The binder, a nanobody, covers a mixed surface on a Roadblock/LAMTOR2 domain-containing protein from Harpellales: one face of an acidic helix with exposed hydrophobic side chains, neighbouring strands and loops, and the start of another helix. All structures and binding effects here are computed estimates that await experimental confirmation.

Target: MIQFEEEIDRLMSKPGVLGIIILSRMGSVIHTTYSDDETEKKAKTVRRLIAVAEEVSKLEDDTNDTQFIRIKTKTYELLVCPSEEYVLVTYQSQEAKNKN

Starting nanobody: QVQLQESGGGLVQPGGSLRLSCAASGFTSKYYIVGWFRQAPGKEREFVAASISRGSATNYADSVKGRFTISTDNAKNTVYLQMNSLNSGDTAVYYCAAAPLQGGLSSDPSSYKYWGQGTQVTVSS

The predicted pose of the binder on its target:
Amino acid sequence: MIQFEEEIDRLMSKPGVLGIIILSRMGSVIHTTYSDDETEKKAKTVRRLIAVAEEVSKLEDDTNDTQFIRIKTKTYELLVCPSEEYVLVTYQSQEAKNKN
Amino acid sequence: QVQLQESGGGLVQPGGSLRLSCAASGFTSKYYIVGWFRQAPGKEREFVAASISRGSATNYADSVKGRFTISTDNAKNTVYLQMNSLNSGDTAVYYCAAAPLQGGLSSDPSSYKYWGQGTQVTVSS
Repeated sequence: MIQFEEEIDRLMSKPGVLGIIILSRMGSVIHTTYSDDETEKKAKTVRRLIAVAEEVSKLEDDTNDTQFIRIKTKTYELLVCPSEEYVLVTYQSQEAKNKN
Repeated sequence: QVQLQESGGGLVQPGGSLRLSCAASGFTSKYYIVGWFRQAPGKEREFVAASISRGSATNYADSVKGRFTISTDNAKNTVYLQMNSLNSGDTAVYYCAAAPLQGGLSSDPSSYKYWGQGTQVTVSS
């Protein structure tokens, strides 16, 4: 619990980060920087996005998996980063980009 | 419950600097948006800047970009507005406003639920 709070604070300090949601691998909300109502709306949409992305990733080889999703919109970007234990969901402004 | 208190307003010469503070209390979440708005006599309240209470994301009105900087002190639950290169167009009552974290950093006053009392900034020679 304390480790997640420190990690979330660190992520929120990165340039352009607007908000963070952490999901379990089963899709439940573990941590959020958003209000409860906003979290429900965002998490529902992200779960559907992840499900479709897995379908795409496994189309040719069912041992494949999705490692990263990025949706760039006119006003913000959504980053979805699955890990072994959880899924990191980041909303950020467009200035927070490239790690060349 | 939620209370916002501005301070740091005053009289300053053109080209001068001033730092406003907004002390927040009563929020149950660490993450909320804080905005600065201003209103000159006879004009509508206008957006100045916004930030997340614990984070680095910011939004600035075009008229203040490069001159104003918003920052935070997490230990004190205080948000600052550093105002540099002030001119007569910056004369106004400055308000601090806040809301639970949602969407982005809104420039629309209707997105903010809590408001401070305001502090006067006057730029005159």

Numbering runs sequentially along each chain, without an antibody scheme. Mutated residues always belong to the binder, mostly to its binding loops, CDR1 to CDR3, and their contact partners to the target. Each mutant is made from, and compared with, the running best.

## Mutant 1

Problem: What is Gln102 to Tyr, in CDR3, likely to do to binding?

Solution: Likely diminish it. Gln102 rests against the target's Glu38, whereas the mutant has no reliable pose. A rigid ring may suit this acidic edge poorly.

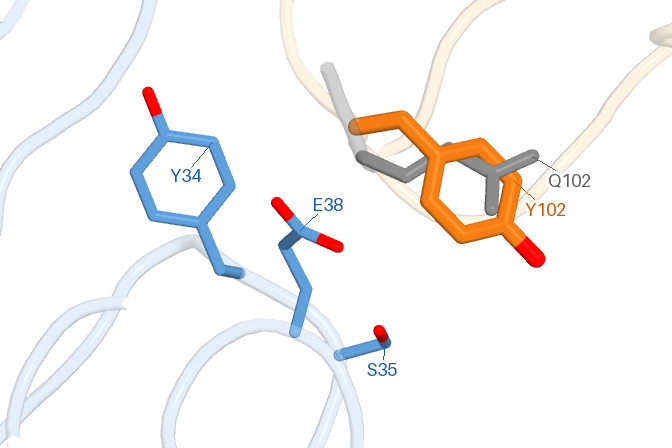
Gln102 to Tyr near target Tyr34, Ser35 and Glu38, with the old side chain gray, the new orange and the target blue. Throughout, dashed lines are the polar contacts of just the one model drawn; the text follows the consensus of the predictions, so the two can differ.

## Mutant 2

Problem: Do Ser56 to Trp, Leu101 to Tyr and Gly103 to Trp bring about stronger binding?

Solution: No, predicted binding weakens sharply, with no dependable pose. In CDR2, Ser56 hydrogen-bonds to the target's backbone from Met12 to Lys14; in CDR3, Leu101 lies against Thr33 and Tyr34, and Gly103 grazes the surface. Three large aromatics may crowd the interface.

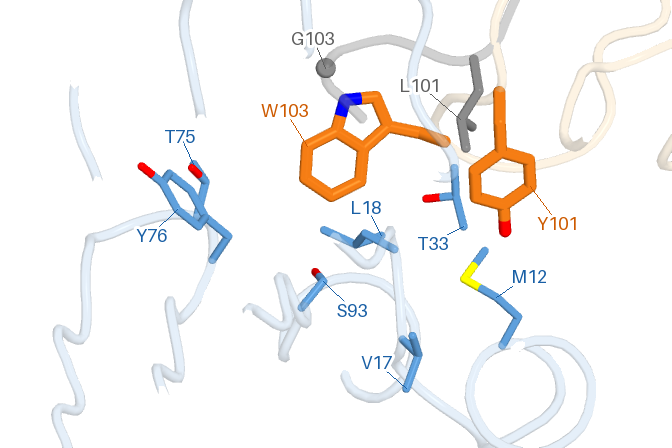
Leu101 to Tyr and Gly103 to Trp near target Met12, Leu18 and Thr33.

## Mutant 3

Problem: Is it true that Lys30 to Arg, in CDR1, would leave binding unaffected?

Solution: No, predicted binding rises. Lys30 forms a salt bridge with the target's Asp9; arginine keeps it, and also packs and pairs with Glu5. Its broad guanidinium group apparently spans both acids, one helical turn apart. This becomes the running best.

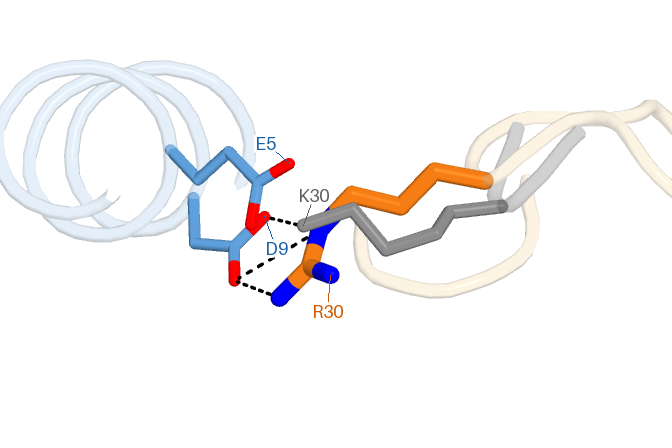
Lys30 to Arg beside target Glu5 and Asp9.

## Mutant 4

Problem: Are Arg30 to Tyr, Leu101 to Glu and Gly103 to Tyr together an improvement or a regression?

Solution: A large predicted regression, with no credible pose. The mutant removes the charge that pairs with Glu5 and Asp9, puts an acid where leucine meets Thr33 and Tyr34, and enlarges a glycine. Any of these could contribute.

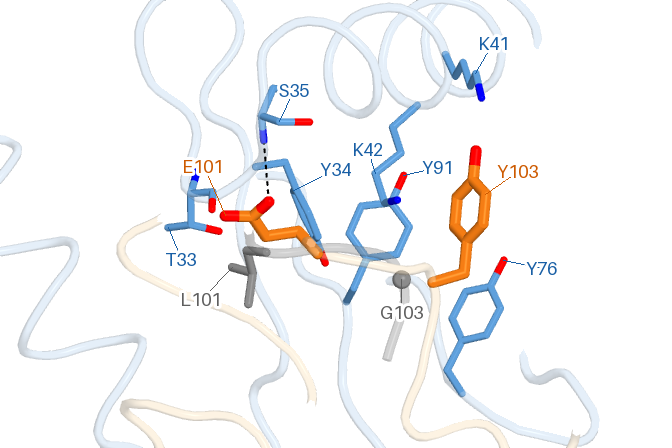
Leu101 to Glu and Gly103 to Tyr near target Thr33, Tyr34 and Lys42.

## Mutant 5

Problem: Would Gln102 to Arg leave the nanobody binding any differently?

Solution: Essentially no differently, by prediction. Gln102 now only brushes Tyr34 and Glu38. Arginine bridges to Asp37, leans on Glu38 and hydrogen-bonds through its backbone to Lys42. These contacts bring no evident gain, so the running best stands.

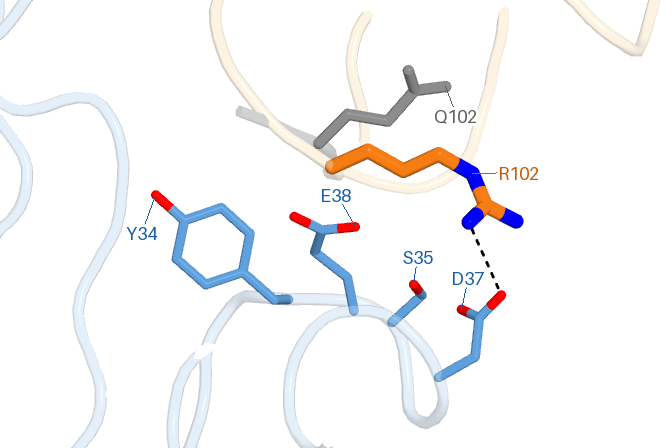
Gln102 to Arg near target Asp37 and Glu38.

## Mutant 6

Problem: Should we worry that Ala57 to Trp, in CDR2, might wreck binding?

Solution: Yes, binding is predicted to worsen greatly. Ala57 sits against the target's Gly16, and the mutant finds no reliable pose. The indole may lack room in this version of the interface.

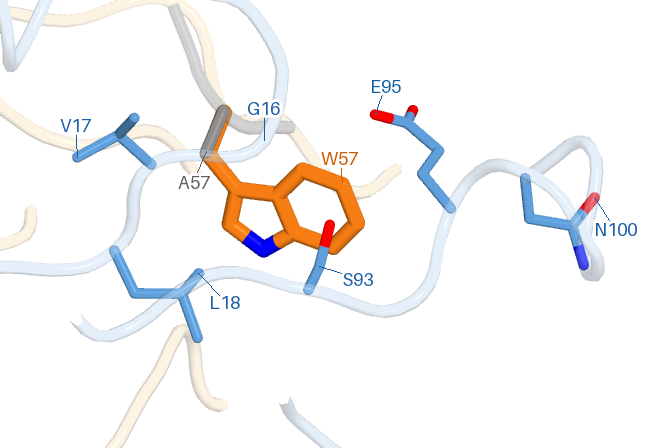
Ala57 to Trp near target Gly16, Val17 and Leu18.

## Mutant 7

Problem: What are Arg54 to Ile, Thr58 to Ile and Leu105 to Lys likely to do to binding?

Solution: Likely diminish it severely; no convincing pose emerges. In CDR2, Arg54 skims Asp9, Met12 and Ser13, while Thr58 has no lasting contact. CDR3's Leu105 touches Leu18, a hydrophobic partner that may resist lysine, though no single cause is isolated.

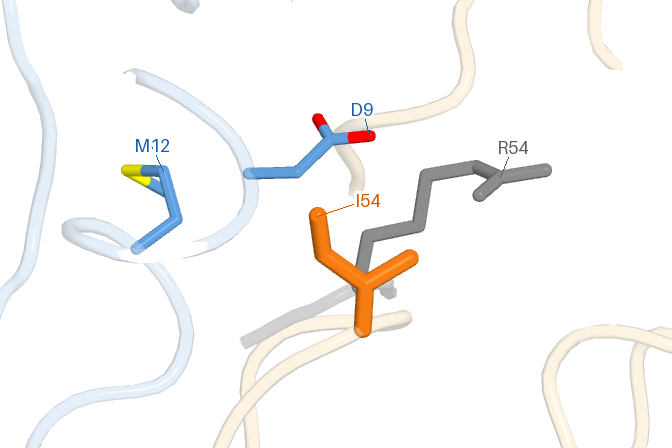
Arg54 to Ile near target Asp9 and Met12.

## Mutant 8

Problem: Do Ser56 to Leu, Thr58 to Gln and Leu101 to Phe bring about stronger binding?

Solution: No, modelled binding is far weaker and the pose uncertain. Leucine lacks serine's hydroxyl for bonding to the target's backbone, and phenylalanine may crowd Thr33 and Tyr34. Thr58 has no steady contact to lose.

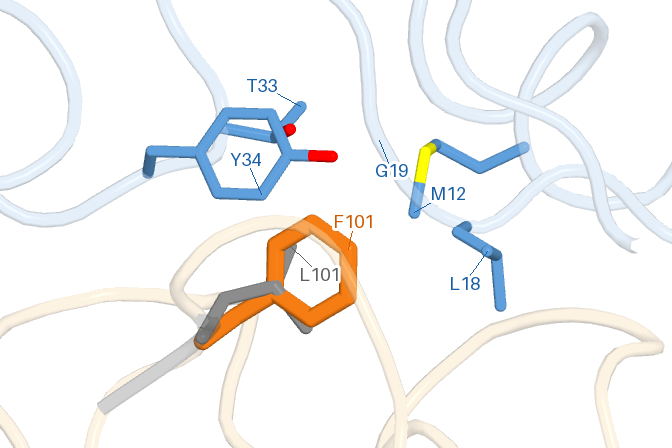
Leu101 to Phe, laid onto the earlier design's pose, near target Leu18, Thr33 and Tyr34.

## Mutant 9

Problem: Is it true that Arg30 to His would leave binding unaffected?

Solution: No, predicted binding drops. Both salt bridges, to Glu5 and Asp9, vanish, leaving a glancing touch on Glu5. Histidine is shorter and mostly neutral, suggesting that this position needs reach and charge.

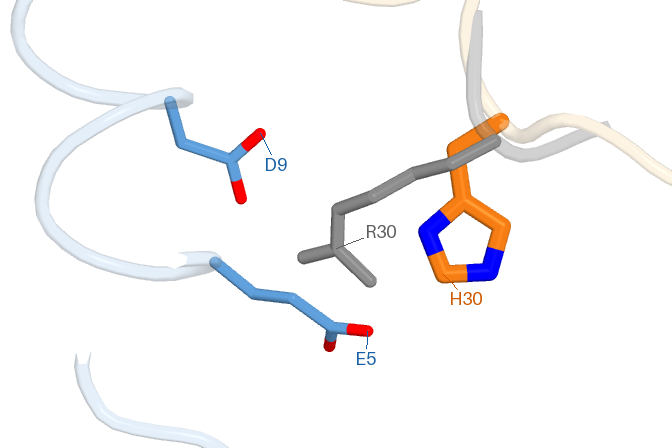
Arg30 to His beside target Glu5 and Asp9.

## Mutant 10

Problem: Are Ala57 to Trp, Leu101 to Asn and Gln102 to Arg together an improvement or a regression?

Solution: A predicted improvement, and the new running best. Trp57 packs against Leu18, where alanine met Gly16. Asn101 retains leucine's contact with Tyr34 and adds hydrogen bonds to Thr33's backbone and, through its own backbone, to Ser35. Arg102 merely grazes Ser35 and Glu38. The binder's Ile52 loses Leu18, and its Ser56 loses a bond to Ser13's backbone.

Alone, Trp57 fares badly and Arg102 is neutral, so context evidently matters. Asn101 may seat the binder so that the indole fits, but it is never tested alone.

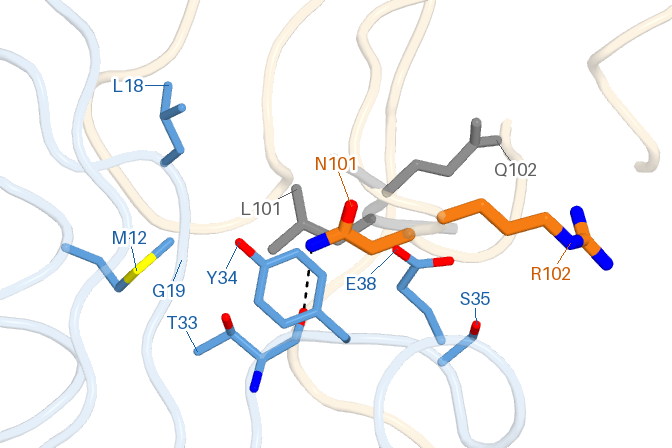
Leu101 to Asn and Gln102 to Arg near target Thr33, Tyr34, Ser35 and Glu38.

## Mutant 11

Problem: Would Ser107 to Thr, in CDR3, leave the nanobody binding any differently?

Solution: No, predicted binding is about the same. Neither residue keeps contact with the target, so the extra methyl group probably matters little. Ser107 stays.

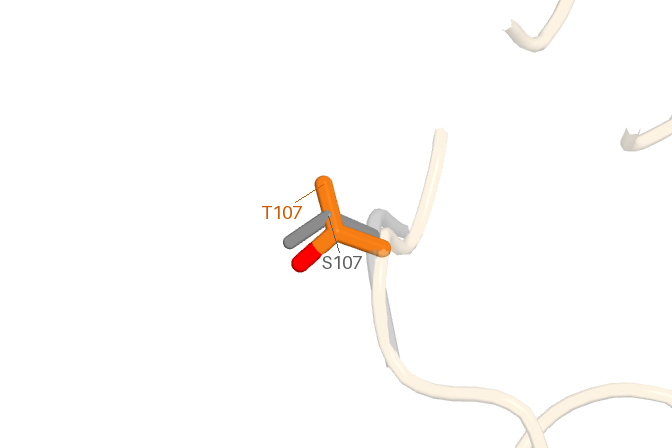
Ser107 to Thr, with no target residue close enough to draw.

## Mutant 12

Problem: Should we worry that Arg30 to Lys, Tyr31 to Leu and Gly55 to Leu might wreck binding?

Solution: Yes, predicted binding is much worse, without a trustworthy pose. Arg30 pairs with both helix acids, and Gly55 skims Met12 and Ser13. Tyr31 covers Ile8, Met12 and Thr33 while hydrogen-bonding to Asp9, a double role leucine cannot fill. The blame may be shared.

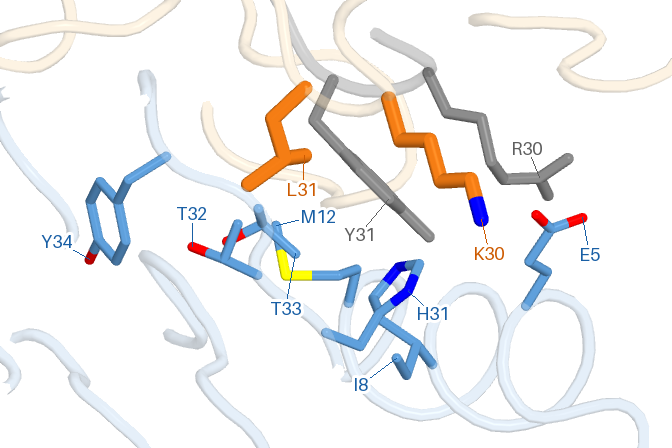
Tyr31 to Leu and Arg30 to Lys, laid onto the earlier design's pose, near target Glu5, Ile8 and Met12.

## Mutant 13

Problem: What is Gly104 to Thr, in CDR3, likely to do to binding?

Solution: Likely enhance it, and this becomes the running best. Neither residue touches the target steadily, so contacts here do not explain the gain. Threonine may restrain a flexible loop.

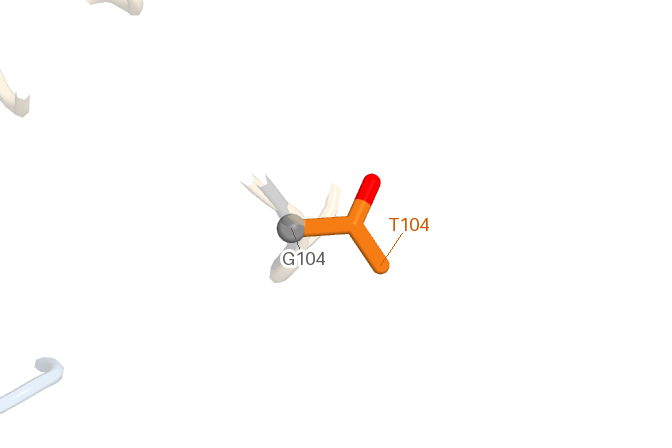
Gly104 to Thr, with no target residue close enough to draw.

## Mutant 14

Problem: Do Tyr31 to Asn, Arg54 to Ser and Asn101 to Lys bring about stronger binding?

Solution: No, predicted binding falls steeply and the pose is unresolved. Three anchors change at once: Tyr31's ring on the helix, the salt bridge Arg54 now makes with Asp9, and Asn101's bonding to Thr33 and Ser35.

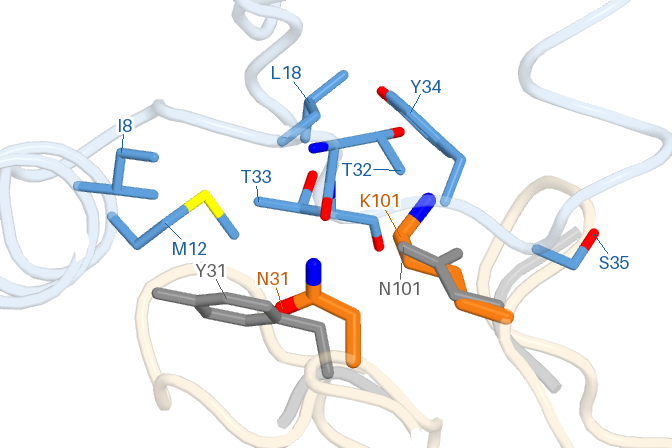
Tyr31 to Asn and Asn101 to Lys, laid onto the earlier design's pose, near target Ile8, Met12 and Thr33.

## Mutant 15

Problem: Is it true that Asn101 to Phe would leave binding unaffected?

Solution: No, predicted binding drops sharply, with no reliable pose. Asn101 fits along Thr33, Tyr34 and Ser35. Phenylalanine has no side-chain amide to bond with; since nonpolar leucine is tolerated earlier, bulk probably matters too.

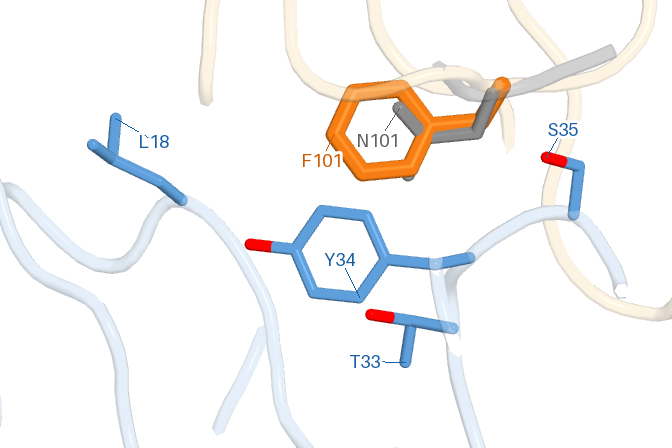
Asn101 to Phe, laid onto the earlier design's pose, near target Thr33, Tyr34 and Ser35.

## Mutant 16

Problem: Are Arg30 to His, Pro100 to Val and Asn101 to Trp together an improvement or a regression?

Solution: A large predicted regression, lacking a credible pose. Histidine at 30 already hurts alone, and tryptophan is even bulkier than phenylalanine at 101. Pro100 only brushes Ser35, and its part is unclear.

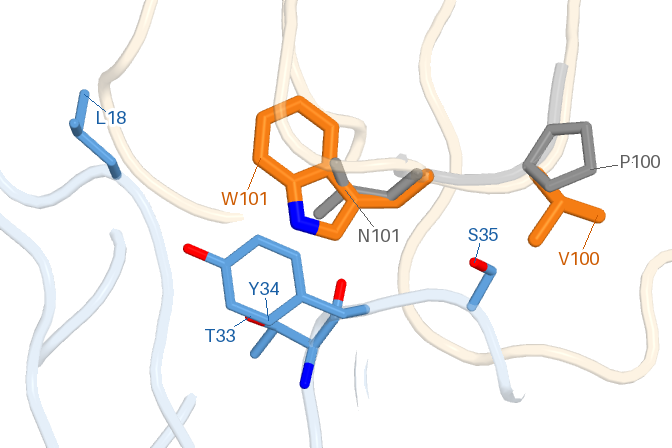
Asn101 to Trp and Pro100 to Val, laid onto the earlier design's pose, near target Thr33, Tyr34 and Ser35.

## Mutant 17

Problem: Would Tyr31 to Asn leave the nanobody binding any differently?

Solution: Yes, far more weakly by prediction, and no firm pose forms. Asparagine can hydrogen-bond, but is probably too small to cover Ile8, Met12 and Thr33 while reaching Asp9, as tyrosine does.

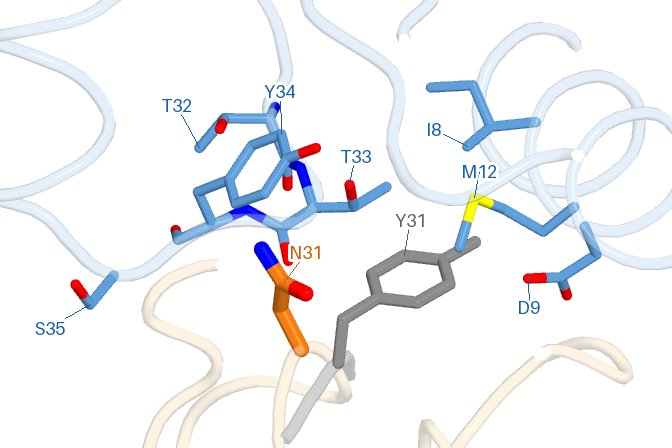
Tyr31 to Asn, laid onto the earlier design's pose, near target Ile8, Asp9, Met12 and Thr33.

## Mutant 18

Problem: Should we worry that Arg30 to Phe, Gly55 to Phe and Arg102 to Asn might wreck binding?

Solution: Yes, binding is predicted to worsen greatly, with no dependable pose. The mutant removes the charges that pair with Glu5, Asp9 and now Asp37, and adds a ring where glycine skims Met12 and Ser13. Their separate effects are unknown.

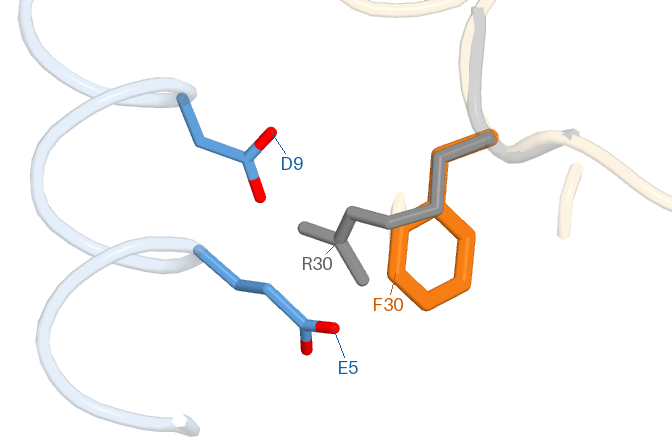
Arg30 to Phe, laid onto the earlier design's pose, beside target Glu5 and Asp9.

## What the target wants

The overall best is mutant 13, carrying Lys30 to Arg, Ala57 to Trp, Leu101 to Asn, Gln102 to Arg and Gly104 to Thr. It is predicted to bind far better than the start, with a confidently modelled interface.

Final nanobody: QVQLQESGGGLVQPGGSLRLSCAASGFTSRYYIVGWFRQAPGKEREFVAASISRGSWTNYADSVKGRFTISTDNAKNTVYLQMNSLNSGDTAVYYCAAAPNRGTLSSDPSSYKYWGQGTQVTVSS

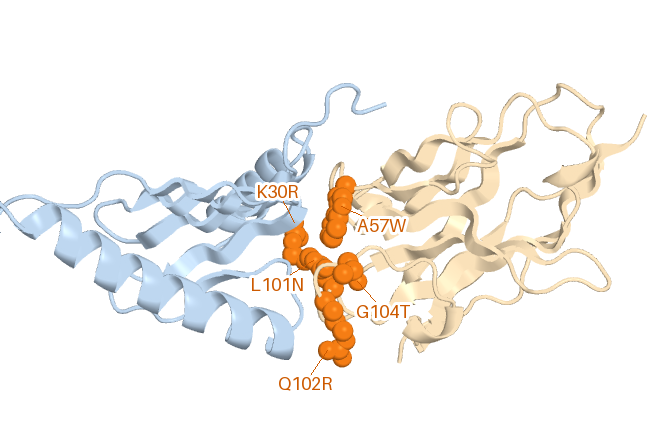
The final complex, target pale blue and binder pale orange, with side chains that differ from the start as orange spheres.

The predictions favor long, positive side chains facing the target's acids, above all the binder's Arg30 across Glu5 and Asp9. Arg54 and Arg102 also pair with Asp9 and Asp37, though their value is less certain. Position 31 suits tyrosine, which combines hydrophobic cover with hydrogen bonding. In CDR2, Ile52 meets the target's Met12, and small, polar Ser56 bonds to the backbone there. Position 101 suits compact asparagine along the target's Thr33 to Ser35. Trp57 on the target's Leu18 is favored only alongside Asn101 and Arg102, and Thr104 helps without direct contact.

The predictions argue against losing the charge at 30, shrinking Tyr31, or putting aromatics at 101 or tyrosine at 102. Bulk at 55, 56 and 103 is also suspect, though tested only in combinations.